# A nanobody against a Bacteroidota DUF3820 family protein

Target sequence (possibly one domain of the protein): MNKEILIEIVQTKMPFGKYKGVTIADIPVHYLEWFKSKGFPQGKLGILLSTTLEIKSNGLEEIIYNLKKLYGNKD

Starting nanobody: QVQLVESGGGLVQAGGSLRLSCAASGYTGGITKRGWFRQAPGKEREGVAAMYIKFEFTLYADSVKGRFTISRDKGKNTVYLQMDSLKPEDTATYYCAAEERLSRTEAVTHWGQGTQVTVSS

This is the structural model for those sequences.
């Protein structure tokens, strides 16, 4: 797992759709599951969405909490 | 039936180093997190370092950042704690732990027996 991908899920905003402008890490699991059923977008965005779903589906939201503390939108 | 066995503890002078090992045996397929805790006499057990295995995401207590490093040997289900620049306040019994995820909302923590680390001034 690329550490940069984990950092990017708390720094990137969704570029379109119902959750446009919402940080990828904050998108609800039910929406991510719907996206999976339709196929994630190609490229970086798809990787960010699928990684976020994997974290949330495994009950590992503590990772997101800590990533936000360390890297969340501090640019 | 996950079993954890620590080794590598001992007596060391301040400024020295030790490397703790934690070997896991038994079924390990559900283990999502490995970590180290410590407990000094008269104090509560505190987290020292943790690793989320699948994501290789690591966390450290502020008191050990920059001095301690958690790592693992994928082939042997062994997790290490490299402890450098040791201080007398690092003296404690060190426990390894493994979190087994049973479901999205339920997990069980498995503990080792503990290994003593004593740092003399």
């Amino acid at each position: 797992m690329n550490k940069e991908i984990l950092i990017e899920i708390v720094q990137t905003k969704m570029p379109f759709g119902k959750y446009k402008g919402v940080t990828i890490a904050d998108i609800p699991v039910h929406y991510l599951e719907w996206f999976k059923s339709k196929g994630f977008p190609q490229g970086k965005l798809g990787i960010l969405l699928s990684t976020t779903l994997e974290i949330k589906s495994n009950g590992l939201e503590e990772i997101i909490y800590n990533l936000k503390k360390l890297y969340g939108n501090k640019d | 039936q996950v079993q954890l066995v620590e080794s590598g503890g001992g007596l060391v002078q301040a400024g020295g180093s030790l490397r703790l090992s934690c070997a896991a045996s038994g079924y390990t397929g559900g283990i999502t997190k490995r970590g180290w805790f410590r407990q000094a006499p008269g104090k509560e057990r505190e987290g020292v370092a943790a690793m989320y295995i699948k994501f290789e995401f690591t966390l450290y207590a502020d008191s050990v950042k920059g001095r301690f490093t958690i790592s693992r040997d994928k082939g042997k289900n062994t997790v290490y704690l490299q402890m450098d620049s040791l201080k007398p306040e690092d003296t404690a019994t060190y426990y390894c732990a493994a979190e087994e995820r049973l479901s999205r909302t339920e997990a069980v923590t498995h503990w080792g027996q503990g290994t003593q680390v004593t740092v003399s001034s």

## The site

The site is mostly helical. The target's Leu6, Ile55, Leu60, Ile63 and Leu67 form a hydrophobic surface, bordered by Glu54, Asn58, Glu62 and Asn66. In the starting nanobody, Tyr52, Phe55 and Phe57 of CDR2 rest on this surface. Binder Lys33, Lys54 and Arg104 form salt bridges with target Glu62, Glu54 and Glu61, respectively. Numbering is sequential along each chain and follows no antibody scheme.

Every structure and binding change described here is a model's prediction for that variant, not a measurement. Each mutant is built on the running best and compared with it, and all edits are to the binder.

## Around target Leu60 and Ile63

Thr32→Ile, in CDR1, performs about level with the starting design in silico. Threonine only grazes target Leu60, whereas isoleucine packs against it, and binder Arg101 gains contact with target Asn58. The added packing brings no clear benefit, so the starting design remains the running best.

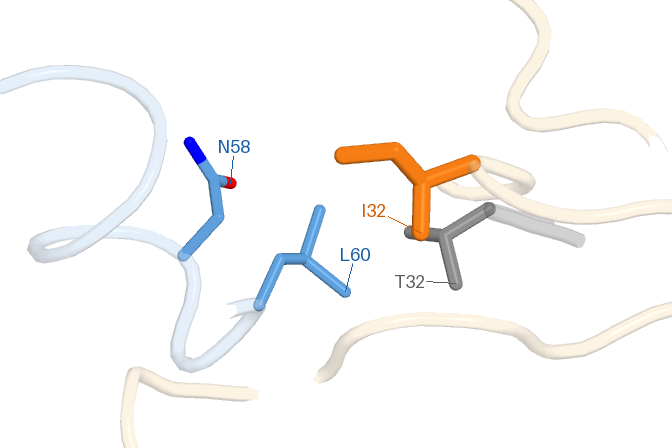
Thr32→Ile beside target Asn58 and Leu60, with the old side chain in gray, the new one in orange and target residues in blue. The close-ups each come from a single predicted structure, whose polar contacts are dashed; the text counts only contacts that most of the models share.

The mutant combining Thr32→Leu with Tyr52→Phe outperforms the starting design in silico and becomes the running best. Leu32 reaches both Asn58 and Leu60 on the target. Phe52 gives up tyrosine's hydrogen bond to target Glu62 but still packs against Leu60, Glu62 and Ile63. That bond appears dispensable, although neither edit can be credited alone.

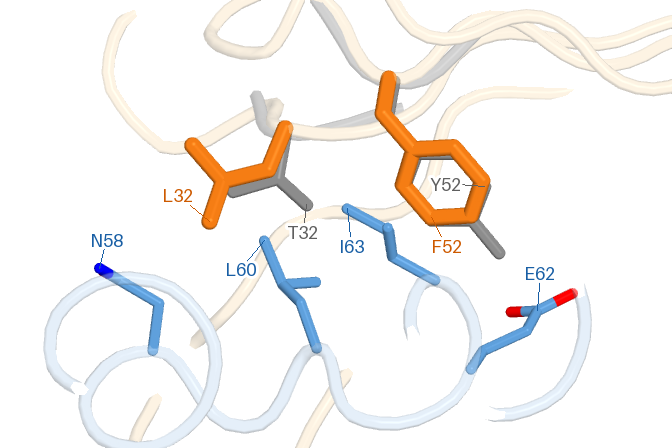
Tyr52→Phe and Thr32→Leu with target Asn58, Leu60, Glu62 and Ile63.

With Phe57→Val and Arg101→Ser, the binder underperforms by a wide margin in silico, and no reliable complex is predicted. In the running best, Phe57 covers target Leu6, Ile63, Asn66 and Leu67, while Arg101 in CDR3 hydrogen-bonds to the backbone of target Asn58 and Gly59. Both replacements are much shorter and may fall short of these partners.

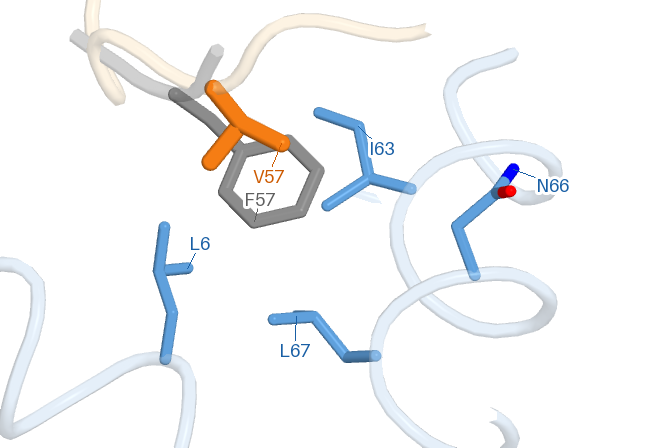
Phe57→Val with target Leu6, Ile63, Asn66 and Leu67.

Leu32→Asn on its own underperforms in silico. Asparagine still touches target Leu60 but loses Asn58. It is close to leucine in size, so the loss probably reflects a polar amide making a poorer packing partner here. Leu32 stays.

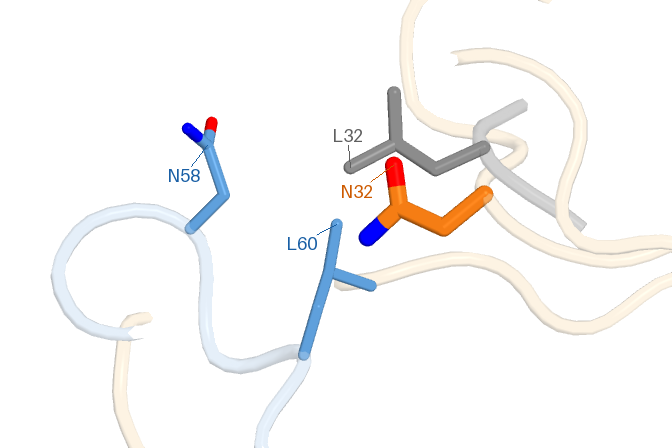
Leu32→Asn next to target Asn58 and Leu60.

Pairing Phe52→Trp with Arg101→Leu gives a mutant that underperforms badly in silico. The model cannot place it with confidence, so only the old contacts offer clues. Tryptophan may be too bulky where Phe52 meets target Leu60, Glu62 and Ile63, and leucine's side chain cannot donate hydrogen bonds to the target backbone as arginine's can.

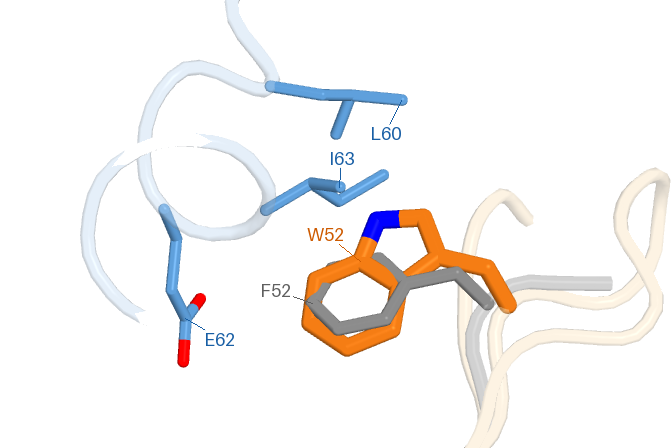
Phe52→Trp, laid onto the earlier design's pose, with target Leu60, Glu62 and Ile63.

## The CDR2 face and its polar rim

Phe57→Asp together with Arg104→Lys also underperforms heavily in silico, with no dependable binding geometry. Aspartate would bring a negative charge to the hydrophobic patch of target Leu6, Ile63 and Leu67. Lysine keeps the positive charge with which Arg104 pairs with target Glu61, making aspartate the likelier cause, though the edits are not separated.

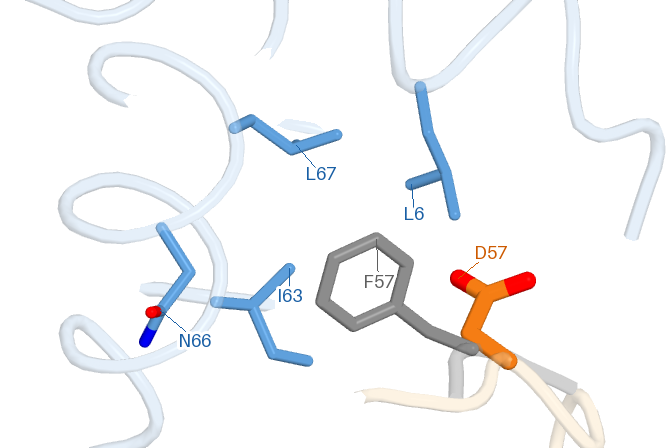
Phe57→Asp, overlaid on the earlier design's pose, with target Leu6, Ile63, Asn66 and Leu67.

The mutant carrying Glu56→Trp and Arg104→Gln underperforms in silico. Binder Glu56 has no stable contact with the target, and tryptophan only brushes target Met1. Gln104 keeps the hydrogen bond to the backbone of target Lys56 and packs against Ser57, but loses the salt bridge to Glu61. The missing charge pair could be the cost, as could a large ring with little to bury it.

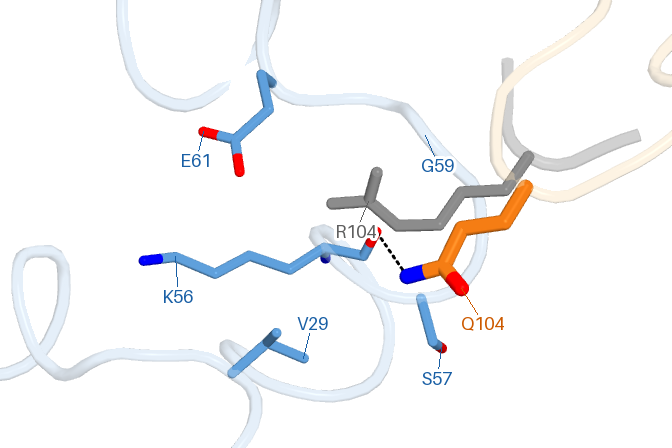
Arg104→Gln with target Val29, Lys56, Ser57, Gly59 and Glu61.

When Phe55→Val is combined with Phe57→Ile, the binder underperforms severely in silico and has no credible predicted placement. Phe55 lies against target Met1, Glu54, Ile55, Leu60 and Ile63, and Phe57 covers the adjoining patch. Both replacements are hydrophobic, which suggests that hydrophobicity is not enough without the breadth of at least one of these rings.

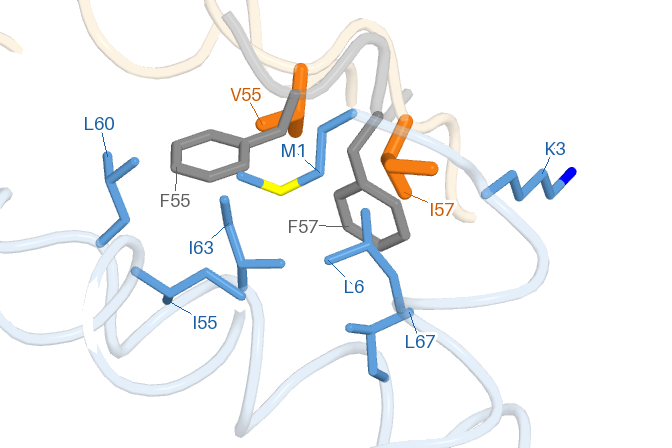
Phe55→Val and Phe57→Ile amid target Leu6, Ile55, Leu60, Ile63 and Leu67.

Lys54→Leu with Glu56→Gly underperforms in silico. Leu54 packs against target Glu54, Asn58 and Leu60, but cannot replace lysine's salt bridge to that glutamate. Binder position 56 makes no lasting contact before or after. The charge pair may be worth more than the new packing, or glycine may loosen the CDR2 loop.

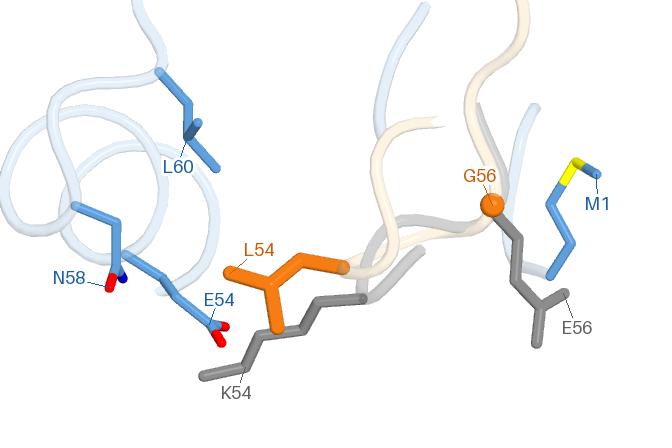
Lys54→Leu and Glu56→Gly near target Met1, Glu54, Asn58 and Leu60.

Making Phe52→Ile and Leu59→Phe together yields a mutant that underperforms in silico. Ile52 keeps target Leu60 and Ile63 but loses Glu62, while Phe59 extends from target Asn66 to Glu62 and Ile63. Elsewhere, binder Leu32 and Phe55 lose their hold on Leu60, and Arg101 loses its hydrogen bond to target Gly59. Moving the ring along CDR2 seems to unsettle the packing around Leu60.

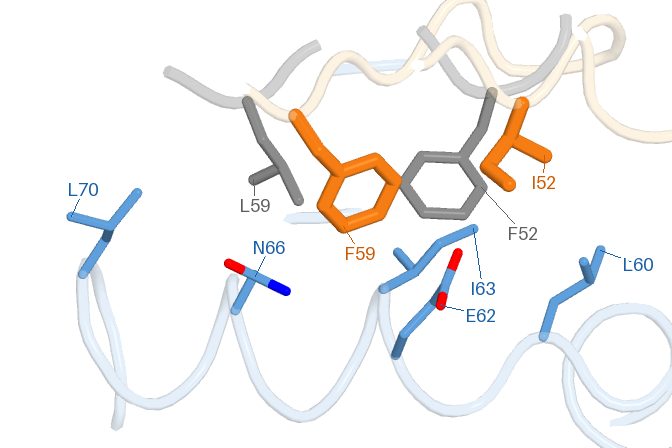
Phe52→Ile and Leu59→Phe with target Leu60, Glu62, Ile63, Asn66 and Leu70.

Phe55→Trp plus Arg101→His outperforms the running best in silico, and both edits are carried forward. Trp55 retains target Glu54, Ile55, Leu60 and Ile63, and trades Met1 for Leu6. His101 keeps the hydrogen bond to the backbone of target Asn58, lets go of Gly59 and packs against Leu60. Either ring could be improving coverage of the hydrophobic surface.

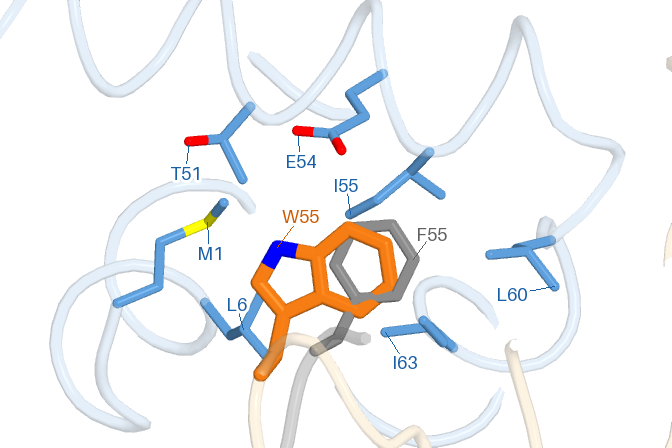
Phe55→Trp among target Met1, Leu6, Thr51, Glu54, Ile55, Leu60 and Ile63.

## CDR1 and the aromatic residues of CDR2

The mutant with Leu32→Tyr and Phe57→Glu underperforms sharply in silico, and its position on the target is uncertain. It replaces both the leucine against target Asn58 and Leu60 and the ring against Leu6, Ile63, Asn66 and Leu67. Burying a glutamate among the target's leucines would be costly, but this mutant alone cannot assign the loss.

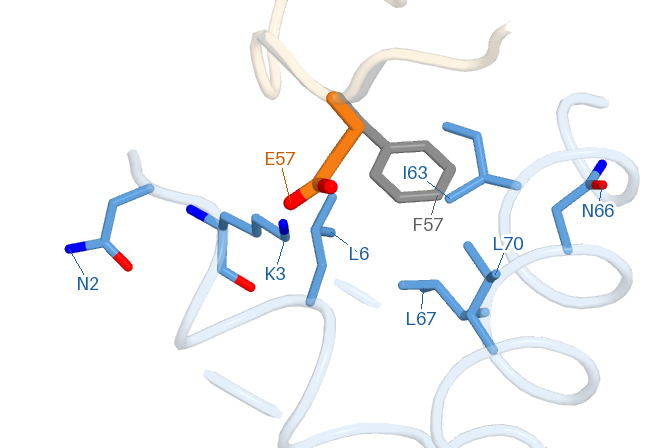
Phe57→Glu, placed on the earlier design's pose, with target Lys3, Leu6, Ile63, Asn66, Leu67 and Leu70.

Leu32→Tyr alone outperforms in silico and becomes the running best. Tyr32 keeps the packing on target Asn58 and Leu60, extends it to Glu54, and hydrogen-bonds to Glu54 and Asn58. A ring tipped with a hydroxyl seems well suited to this boundary between hydrophobic and polar surface.

CDR2 contacts change too. Binder Trp55 gains a main-chain hydrogen bond with target Lys3 and packs against Thr51, Phe57 also reaches Lys3, and Phe52 loses Leu60. Because this mutant differs from the previous one only at position 57, it traces that loss to Phe57→Glu.

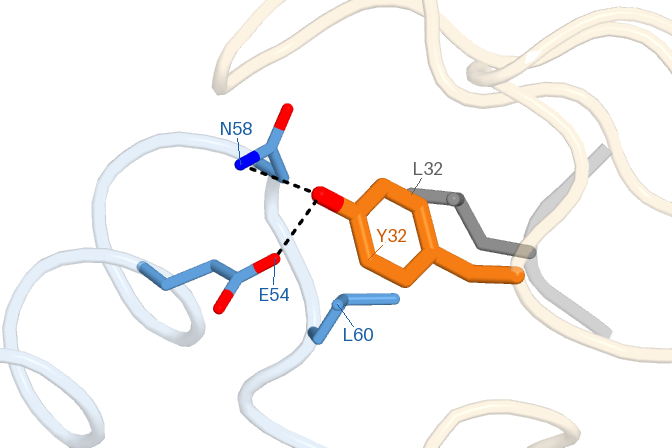
Leu32→Tyr with target Glu54, Asn58 and Leu60.

Phe52→Glu with Phe57→Tyr underperforms by a large margin in silico, leaving no trustworthy model of the complex. Glu52 would put a negative charge where the ring packs against target Glu62 and Ile63, inviting repulsion. Tyr57 would add a hydroxyl to a largely hydrophobic patch that now includes target Leu70. Either could be responsible.

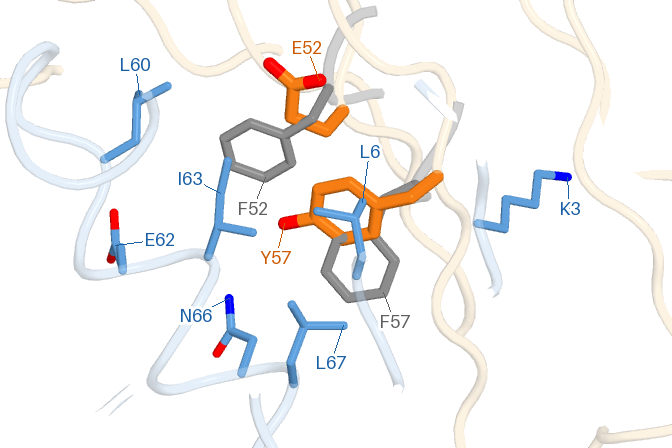
Phe57→Tyr and Phe52→Glu with target Leu6, Leu60, Glu62, Ile63 and Leu67.

Combining Tyr32→Ser with Ser103→Asp, in CDR3, makes the binder underperform greatly in silico. Ser32 touches only target Leu60, its hydroxyl apparently too close to the backbone to reach Glu54 and Asn58. Binder position 103 only skims the target with either residue. Binder Trp55 also loses its hydrogen bond with target Lys3, and Phe57 loses Lys3 and Leu70.

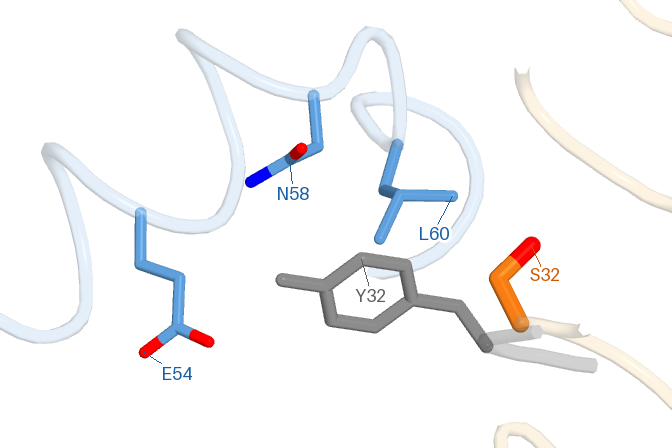
Tyr32→Ser beside target Glu54, Asn58 and Leu60.

As a single edit, Tyr32→Asn underperforms steeply in silico. Asparagine can form hydrogen bonds, yet here it only packs against target Leu60. Binder Phe52 regains Leu60, but Trp55 loses target Lys3 and Thr51, and Phe57 loses Lys3. This reverses the changes that arrive with tyrosine, suggesting that Tyr32 also helps seat CDR2.

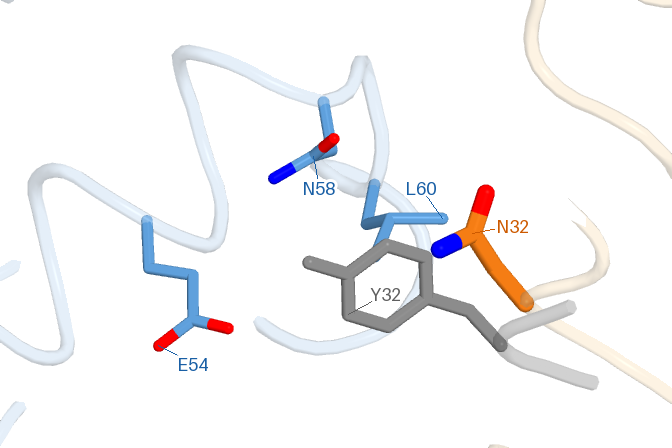
Tyr32→Asn facing target Glu54, Asn58 and Leu60.

The mutant bearing Tyr32→Thr and Glu56→Gly strongly underperforms in silico and cannot be placed reliably. Threonine lacks the reach that takes tyrosine to target Glu54 and Asn58. Binder Glu56 has no persistent contact to lose, though glycine could make its loop more flexible.

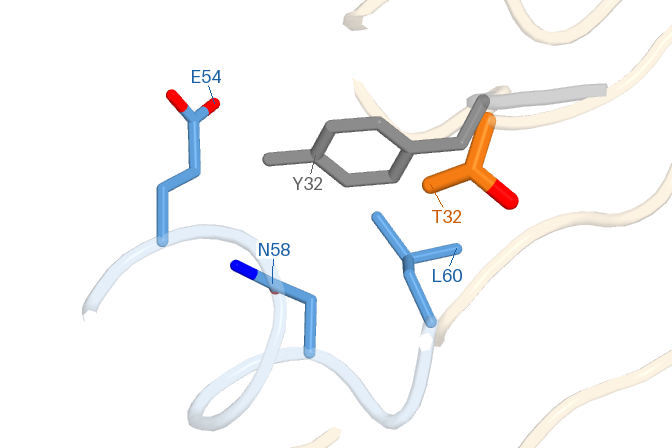
Tyr32→Thr, superimposed on the earlier design's pose, with target Glu54, Asn58 and Leu60.

With Tyr32→Phe and Phe57→Val, the design underperforms drastically in silico, and no well-defined complex emerges. Phe32 lacks the hydroxyl for bonding to target Glu54 and Asn58, and valine offers much less surface to Leu6, Ile63, Leu67 and Leu70. Since both positions change, the worth of the hydroxyl itself remains open.

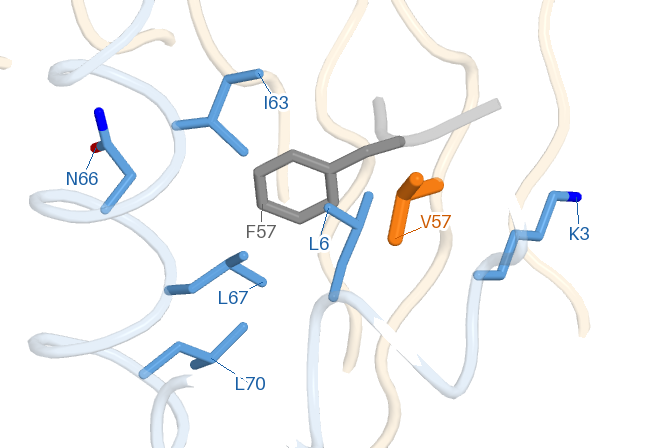
Phe57→Val with target Lys3, Leu6, Ile63, Asn66, Leu67 and Leu70.

Tyr32→Gly with Phe57→Met likewise underperforms by far in silico, with no convincing binding arrangement. Glycine removes the side chain that spans target Glu54, Asn58 and Leu60. Methionine is hydrophobic but flexible, and may not cover target Leu6, Ile63 and Leu67 as a flat ring does.

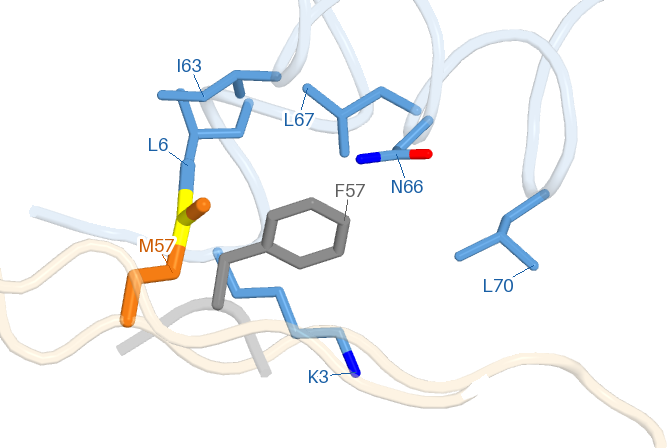
Phe57→Met against target Lys3, Leu6, Ile63, Asn66, Leu67 and Leu70.

## The overall best design

The best design is the mutant in which Leu32→Tyr is made alone. Relative to the start, it carries Thr32→Tyr, Tyr52→Phe, Phe55→Trp and Arg101→His. It far outperforms the starting nanobody in silico, and its interface is predicted with confidence.

Final sequence: QVQLVESGGGLVQAGGSLRLSCAASGYTGGIYKRGWFRQAPGKEREGVAAMFIKWEFTLYADSVKGRFTISRDKGKNTVYLQMDSLKPEDTATYYCAAEEHLSRTEAVTHWGQGTQVTVSS

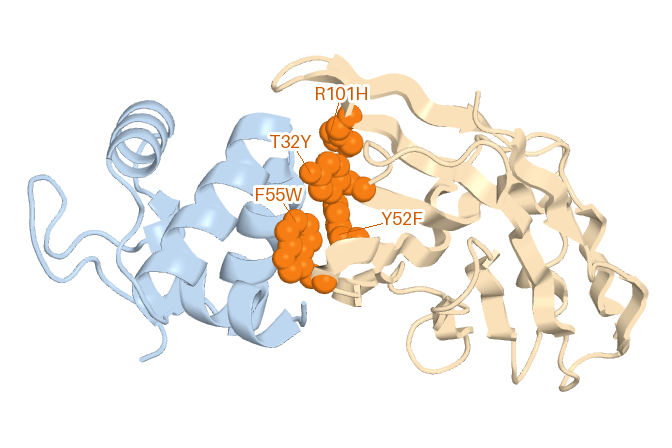
The final complex, with the target in pale blue, the binder in pale orange and the side chains that differ from the start as orange spheres.

## What this target wants from a binder

The predictions favor aromatic side chains over the target's hydrophobic surface. Binder Trp55 spans target Leu6, Ile55, Leu60 and Ile63, Phe57 covers Leu6, Ile63, Leu67 and Leu70, and Phe52 rests on Glu62 and Ile63. Every mutant that replaces Phe57 does far worse, although each has a second edit and only glutamate's effect is isolated.

At the polar border, the clearest predicted preference is for tyrosine at binder position 32, long enough to pack on target Leu60 while hydrogen-bonding to Glu54 and Asn58. His101 also combines packing on Leu60 with a hydrogen bond, to the backbone of Asn58.

The modelled rim suits positive charge, with binder Lys54 paired to target Glu54 and Lys33, which is never edited, to Glu62. In the final model, binder Arg104 contacts target Ser57 and no longer pairs with Glu61. Binder Glu99 sits near the like-charged target Glu62, a possible weakness that remains untested.

The predictions argue against small or short polar residues at binder position 32, acidic residues at 52 or 57, and shrinking the CDR2 rings. They also caution against judging an edit by added contacts alone, since new packing can come at the expense of a salt bridge or a neighbor's fit.